# Editing a minibinder against a bacterial DUF2808 domain-containing protein

Target, a DUF2808 domain-containing protein: MIRSLFSLTLVLAMALPACAEESAVHAIALDGGKPAVVSGNISSGKKIPLDWAAKSSVACFPGTRFEMFDGNHVFYRVELPARSEMKIKLVPRDRSKVINLYALRQGAGGDQPVPPDVDSAISAEASYPLYAKTGTRTIKNPDDGTRKIDFISVNKPYSILIGVAGGKGSVEGEYELSVAVDKR

Starting binder: SRQRKAIRRLRIRYVELMENPSDDPAERRRAARELARELAREIDAVARGLPSREERREFLQRVRNKVPGQGEPQVIVFRRELERLVDEIERR

Co-folded model of the target and the binder:
């Protein structure tokens, strides 16, 4: 006579967290050489202090350009392998929205700081509207809202921190971010 | 095209300059100036092969747009020397 099932089914869903608090940085995975395409909205980000960007050890964008990045910021991280070329493109869904792009080349293989907690970067790039002067007049170059940044690697891999930021205080706006990496 | 290849080479050689710096600051600056002169010779050769002054000006402006704007002291030396040499090429 056998008895007694002591089958206690403990249904425990331990939702581990905490990605919401620390997921200010979205990972981009590059699969099989195909471009990664991500849709986003700067409403999912927040405004951040900008003084980090003008430090000479970072040199991402100068204080005279802070108005181009003073809205909400959304962060992405993507790996740049050695001997590769990376192309980053941002396209606002509504071309009248002021949404700009920057990126930091950082060291591979570890935790890397995220703005505003950045004290240095290996290099940095920013893409935002520029005006040209010719003679005694200022000539506004055509701007379709597309922002582009490229990186090349040689013998070392890098971690690229991408910032998508509203300009002129913008806190909402849809965009498409694409990242492609090709071996060279 | 020769233009795209020259600009791509500039970008690659700049990254090489940054990846393997000498421990000696004077050597880092000297290497940066030498690299700028080497790249300027290649840029000059490409510019001389262009059929018009307008195309040459457009190419040289693309070169200027890819020169790093800030960074370590050797990057600044590289930028200054390369921009000076590009300006000389354009004036010819």
């Amino acid at each position: 006579m056998i008895r007694s099932l002591f089958s206690l089914t403990l249904v425990l869903a331990m939702a581990l967290p905490a990605c919401a608090e620390e997921s200010a940085v979205h990972a981009i995975a590059l699969d099989g050489g195909k471009p990664a395409v991500v849709s986003g909205n700067i409403s999912s980000g927040k405004k951040i202090p900008l003084d980090w960007a003008a430090k000479s050890s970072v040199a991402c964008f100068p204080g005279t350009r802070f108005e181009m990045f003073d809205g909400n910021h959304v962060f992405y991280r993507v790996e740049l392998p050695a001997r590769s070329e990376m192309k980053i493109k941002l396209v606002p869904r509504d071309r009248s929205k002021v949404i700009n792009l920057y990126a930091l080349r950082q060291g591979a293989g570890g935790d890397q700081p995220v703005p505003p907690d950045v004290d240095s970067a290996i290099s940095a790039e920013a893409s935002y509207p520029l005006y040209a002067k010719t003679g005694t007049r200022t000539i506004k170059n055509p701007d379709d809202g597309t922002r582009k940044i490229d990186f090349i690697s040689v013998n070392k891999p890098y971690s690229i921190l991408i910032g998508v930021a509203g300009g002129k205080g913008s806190v909402e706006g849809e965009y498409e971010l694409s990242v492609a990496v090709d071996k060279r | 095209s020769r233009q795209r290849k020259a600009i791509r080479r500039l970008r690659i050689r700049y990254v090489e300059l940054m990846e393997n710096p000498s421990d000696d600051p004077a050597e880092r600056r000297r290497a940066a100036r030498e690299l700028a002169r080497e790249l300027a010779r290649e840029i000059d050769a490409v510019a001389r092969g262009l059929p018009s002054r307008e195309e040459r000006r457009e190419f040289l402006q693309r070169v200027r747009n890819k020169v790093p704007g800030q960074g370590e002291p050797q990057v600044i030396v590289f930028r200054r020397e390369l921009e000076r040499l590009v300006d000389e090429i354009e004036r010819r």

Every structure, gain, loss and neutral effect described here was computed rather than measured.

## Step 1: Ile12Leu + Glu16Gln + Gln70Glu

For Ile12Leu + Glu16Gln + Gln70Glu, binding was expected to be weaker than for the template, the best design so far. In the binder's first helix, Ile12 had rested against target Ile152 and Arg184, and Glu16 against target Val154, while the loop residue Gln70 met target Ala59. The variant could not be placed reliably, and no single edit could be blamed.

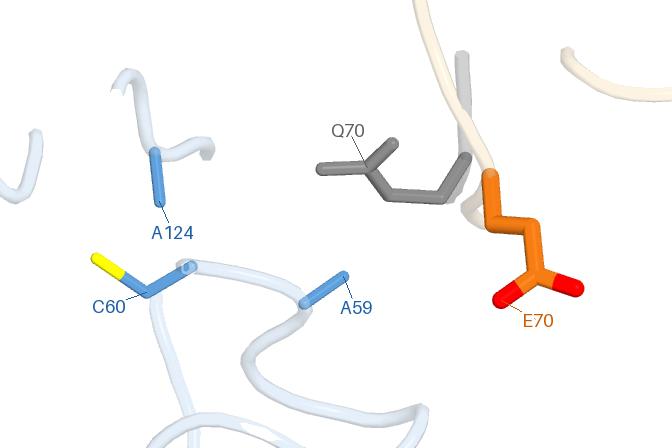
Gln70Glu near target Ala59, Cys60 and Ala124, with the variant overlaid on the earlier pose (old side chain gray, new orange, target residues blue). Throughout, dashed lines are the polar contacts of just the one model drawn; the text follows the consensus of the predictions, so the two can differ.

## Step 2: Glu58Asn

Glu58Asn was predicted to be a neutral change. Neither residue at this third-helix position made lasting contact with the target, which may be why removing the charge mattered little.

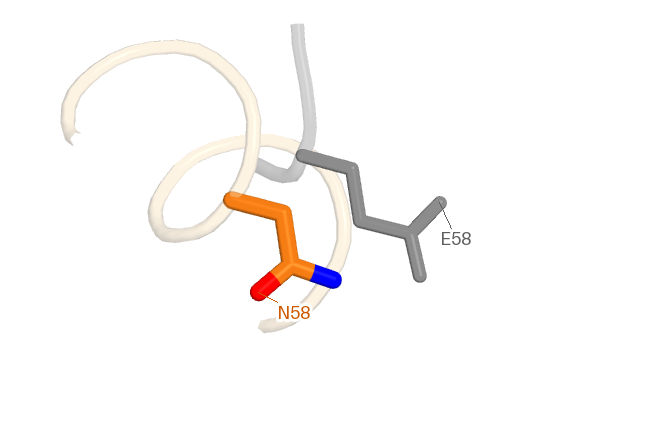
Glu58Asn, with no target residue near enough to draw.

## Step 3: Glu19Arg

Between the template and Glu19Arg, the better predicted binder was the template, by far. In the first helix, Glu19 had hydrogen-bonded to target Tyr158 and the backbone of Asn155, and lay against target Lys156, bonding to it through its own backbone. Arginine left no dependable pose, probably because it replaced a hydrogen-bond acceptor with a positive donor beside a lysine.

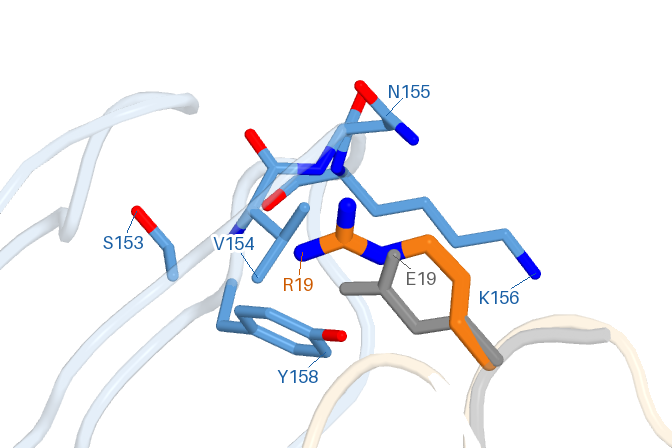
Glu19Arg overlaid on the earlier pose, near target Val154, Asn155, Lys156 and Tyr158.

## Step 4: Asn65Arg

Carrying Asn65Arg, the binder was modelled to bind much like the template. Neither side chain engaged the target steadily from this third-helix site. The pose shifted and binder Arg11 reached target Asp150, without evident benefit.

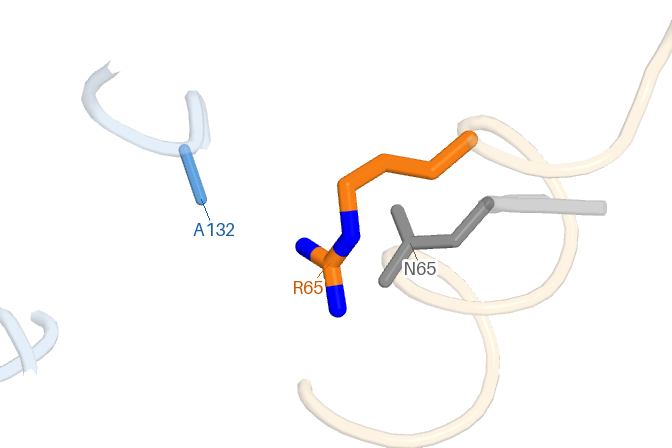
Asn65Arg near target Ala132.

## Step 5: Arg11Met + Arg57Tyr + Glu58Asn

For Arg11Met + Arg57Tyr + Glu58Asn, stronger binding was expected, and the variant became the template. In the first helix, Met11 gave up arginine's salt bridge to target Glu85 but extended its packing from Ile152 to Asp150 and Phe151. In the third, Tyr57 settled against target Ala132 and Lys133, where arginine had found no stable partner, and Asn58 grazed target Asn141.

The pose moved too: binder Lys66 formed a salt bridge with target Glu125, binder Gln70 traded target Ala59 for Ile122, and binder Glu19 lost its backbone bond to target Lys156. Broader packing plausibly helped, but the credit could not be divided among the edits.

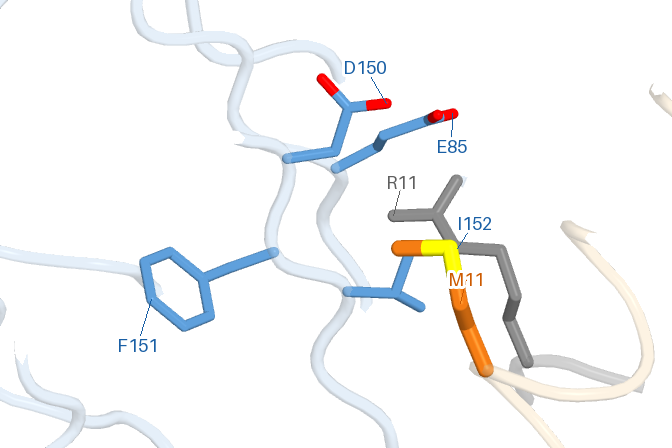
Arg11Met among target Glu85, Asp150, Phe151 and Ile152.

## Step 6: Glu54Arg

Glu54Arg was predicted to improve binding and was carried forward. Glutamate had only brushed target Ile139 from the third helix. Arginine lay along target Ala132 and Thr134 and hydrogen-bonded to Asn141 and the backbone of Lys140, suggesting that its reach and donor groups suited this patch. Binder Gln70 meanwhile moved from target Ile122 to Ser57.

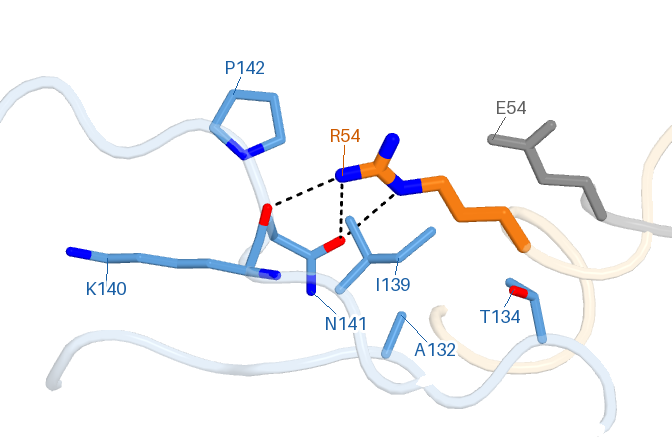
Glu54Arg beside target Ala132, Thr134, Ile139, Lys140 and Asn141.

## Step 7: Glu16Val

Of the template and Glu16Val, the template was the better computed binder. Both residues touched target Val154, and the variant even added contacts from binder Arg8 to target Ile152 and binder Pro68 to target Ser123. The contacts therefore did not explain the decline.

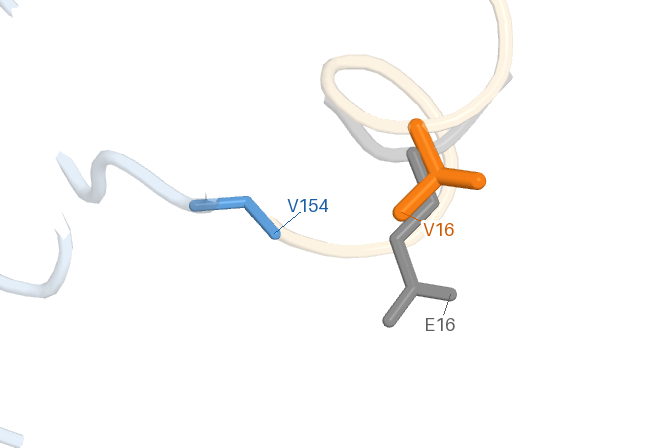
Glu16Val next to target Val154.

## Step 8: Tyr57Thr

With Tyr57Thr, the binder was modelled to bind worse than the template. Tyrosine's packing on target Ala132 and Lys133 disappeared, probably because threonine was too short to span the gap. Since this edit came alone, it showed that Tyr57 mattered in the model.

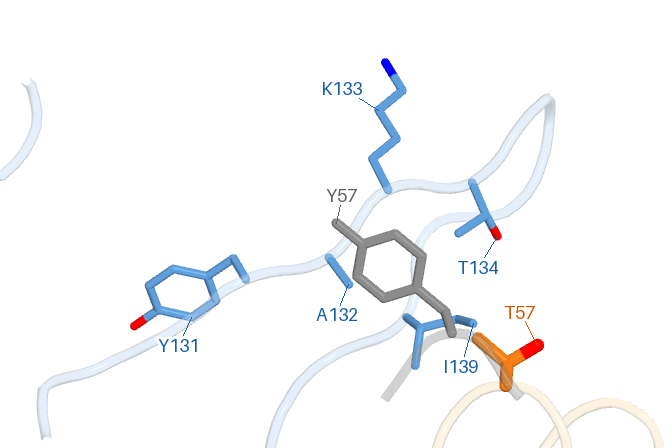
Tyr57Thr facing target Tyr131, Ala132, Lys133 and Thr134.

## Step 9: Asn58Gln

For Asn58Gln, much weaker binding was expected. Binder Asn58 by now hydrogen-bonded to target Asn141, and glutamine kept that bond while adding packing. The extra methylene may have fitted poorly, but the contacts alone did not account for so large a loss.

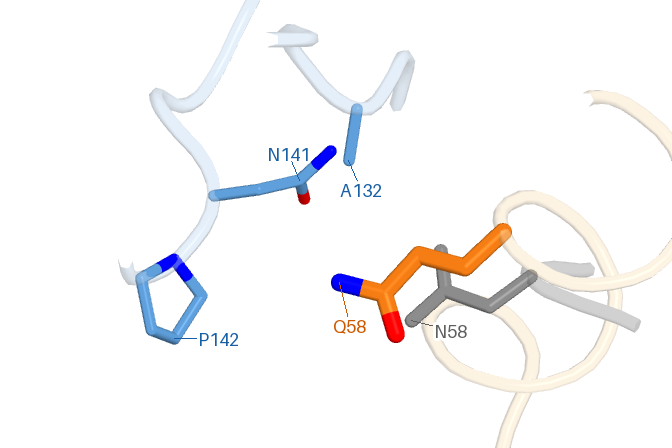
Asn58Gln near target Ala132, Asn141 and Pro142.

## Step 10: Ile12Leu + Arg54Leu + Asn58Asp

Ile12Leu + Arg54Leu + Asn58Asp was predicted to be a far poorer binder. Leu12 only skimmed target Ile152, Val154 and Arg184. Leu54 and Asp58 lost their predecessors' contacts, including the hydrogen bonds to target Lys140 and Asn141, and the unedited binder Tyr57 came away from target Ala132 and Lys133. Leucine's side chain cannot hydrogen-bond and aspartate's cannot donate, which may have loosened this part of the third helix.

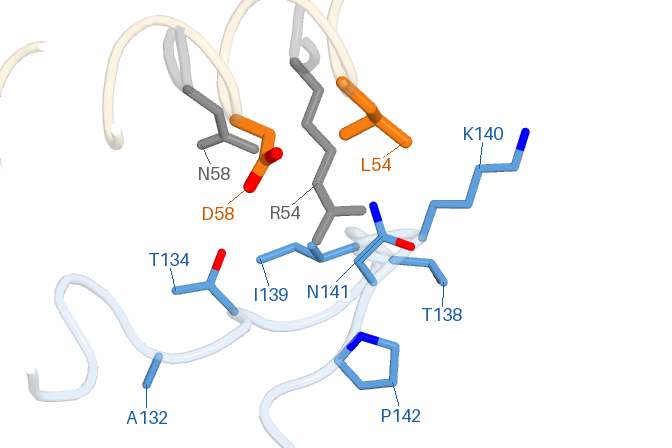
Arg54Leu + Asn58Asp near target Ala132, Thr134, Lys140 and Asn141.

## Step 11: Lys66Arg

Between the template and Lys66Arg, the prediction favored the template. From the third helix, lysine had both packed against target Glu125 and formed a salt bridge with it. Arginine kept only the salt bridge, although binder Arg8 gained contact with target Ile152. Side-chain shape apparently mattered alongside charge.

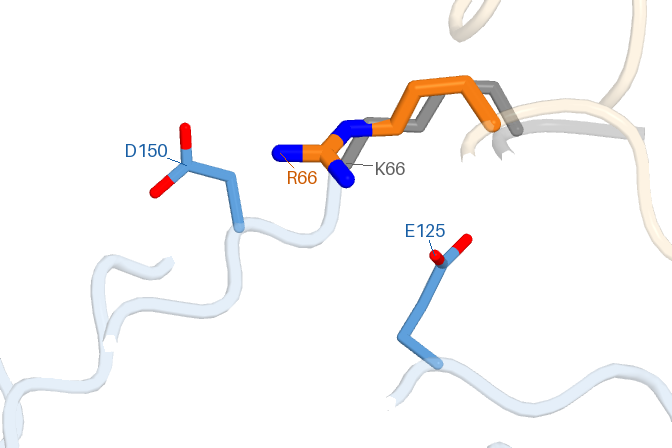
Lys66Arg near target Glu125 and Asp150.

## Step 12: Tyr57Arg

Carrying Tyr57Arg, the binder was computed to bind far worse than the template. Packing on target Ala132 and Lys133 vanished, as did binder Asn58's bond to target Asn141 and binder Gln70's contact with target Ser57. Length was evidently not enough: unlike threonine or arginine, tyrosine offered an aromatic face, and arginine may also have been repelled by the target lysine.

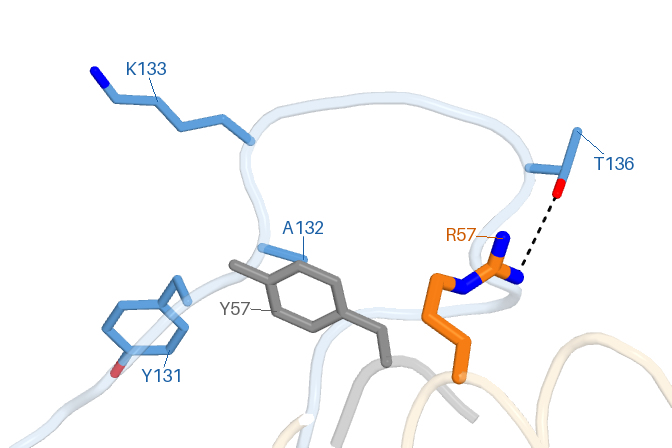
Tyr57Arg facing target Tyr131, Ala132 and Lys133.

## Step 13: Met18Glu

For Met18Glu, binding was expected to be stronger, and this variant became the template. In the first helix, methionine had leaned on target Ile122; glutamate instead formed a salt bridge with target Arg105, a likely source of the gain. Binder Gln70 hydrogen-bonded to the target's Ile122 backbone while binder Tyr14 stopped doing so, and binder Pro68 met target Ser123.

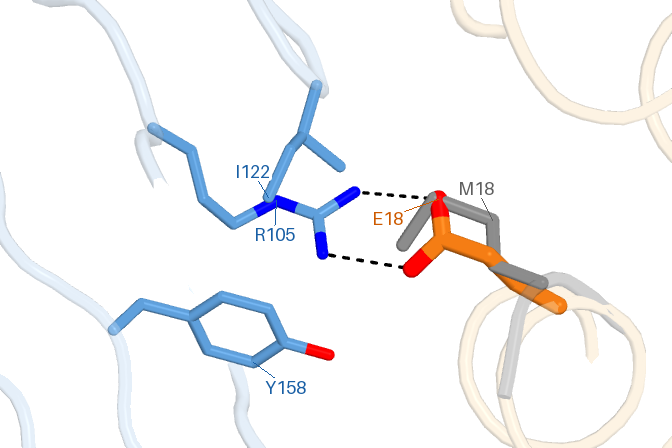
Met18Glu among target Arg105, Ile122 and Tyr158.

## Step 14: Met11Tyr + Ile12Asp + Glu18Met

Met11Tyr + Ile12Asp + Glu18Met was predicted to weaken binding greatly, and no trustworthy pose emerged. The edits put a bulky ring where methionine had fitted against target Asp150, Phe151 and Ile152, introduced a charge beside that isoleucine, and removed the partner of target Arg105. Any of these could have contributed.

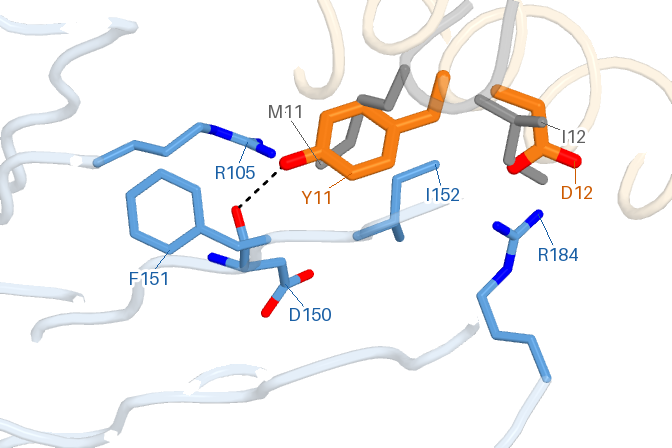
Met11Tyr + Ile12Asp near target Asp150, Phe151, Ile152 and Arg184.

## Step 15: Arg54Glu + Tyr57Arg + Asn58Ala

Of the template and Arg54Glu + Tyr57Arg + Asn58Ala, the template was much the better modelled binder. Arg54 had by this stage rested on target Thr134 and Ile139, Tyr57 on Ala132 and Lys133, and Asn58 had bonded to Asn141. None of the replacements held a contact.

Binder Lys66 and Pro68 also lost their packing, and binder Gln70 slid from target Ser57 back to Ala59. The outcome agreed with the earlier single edits at binder positions 54 and 57.

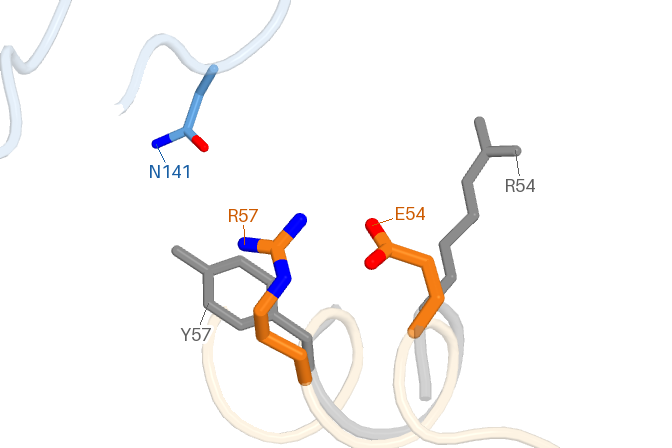
Arg54Glu + Tyr57Arg near target Asn141, with the old binder overlaid on the new pose.

## Step 16: Val15Ser + Glu16Trp + Gln70Leu

With Val15Ser + Glu16Trp + Gln70Leu, the binder was predicted to fall far below the template. In the first helix, Ser15 exchanged valine's packing on target Val154 for a hydrogen bond to target Arg105, while Trp16 stayed against Val154 and binder Glu19 joined it.

In the loop, Gln70 had touched target Ser57 and bonded to the backbones of Ala121 and Ile122; leucine merely brushed Ser120, Ala121 and Ile122. The lost packing and backbone bonds were both plausible costs, though neither was isolated.

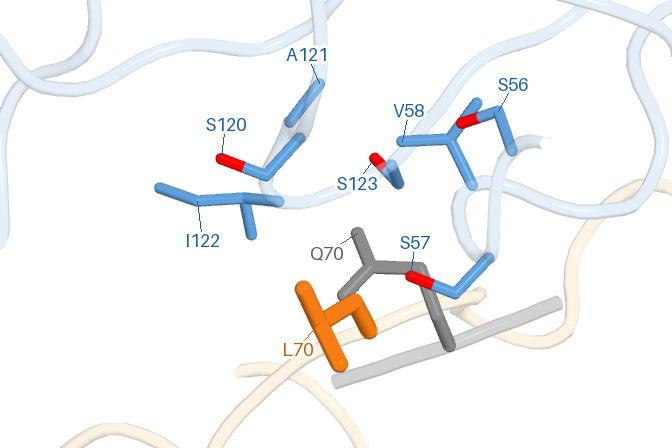
Gln70Leu near target Ser57, Ser120, Ala121 and Ile122.

## Step 17: Glu16Ile

For Glu16Ile, weaker binding was expected. Contact with target Val154 persisted, as it had with valine, so the contacts again offered no explanation. Both replacements were uncharged and β-branched, and either the lost charge or a poorer fit to the helix might have been responsible.

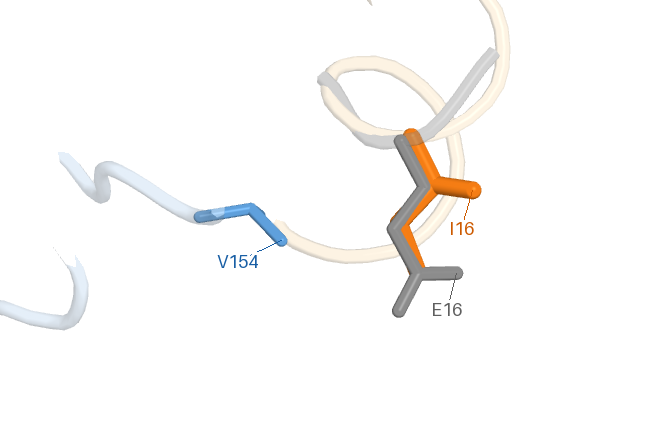
Glu16Ile next to target Val154.

## The final design

The best design was the template from step 13, carrying Arg11Met + Met18Glu + Glu54Arg + Arg57Tyr + Glu58Asn. It was predicted to bind far better than the starting design, with a confidently modelled interface.

Final binder: SRQRKAIRRLMIRYVELEENPSDDPAERRRAARELARELAREIDAVARGLPSRRERYNFLQRVRNKVPGQGEPQVIVFRRELERLVDEIERR

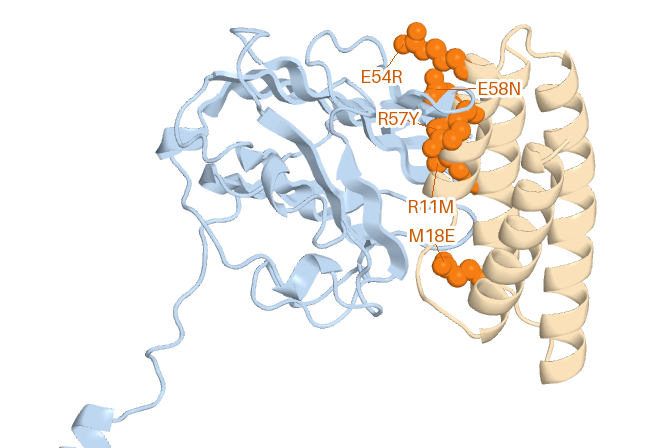
The final complex, with the target pale blue, the binder pale orange and the side chains that differ from the start as orange spheres.

## What this target wants from a binder

On the binder's first helix, the predictions favored nonpolar Met11, Ile12 and Val15 against the target strand running from Asp150 to Ile152 and the nearby Val154, although these positions were only edited in combinations. Charged residues surrounded them: Arg8, never varied, paired with target Glu85, Glu18 paired with target Arg105, and Glu19 hydrogen-bonded to target Asn155 and Tyr158.

On the third helix, they favored a long, positive Arg54 along target Thr134 and Ile139, an aromatic Tyr57 on target Ala132 and Lys133, a short amide at 58 for target Asn141, and Lys66 for target Glu125. In the binder's loop, Pro68 rested on target Ser123, and Gln70 supplied an amide for the backbone of target Ala121 and Ile122.

The predictions argued against arginine at binder positions 19, 57 and 66, threonine at 57, glutamine at 58, and β-branched hydrophobic residues in place of Glu16. Even edits that preserved a charge or a hydrogen bond could lower predicted binding.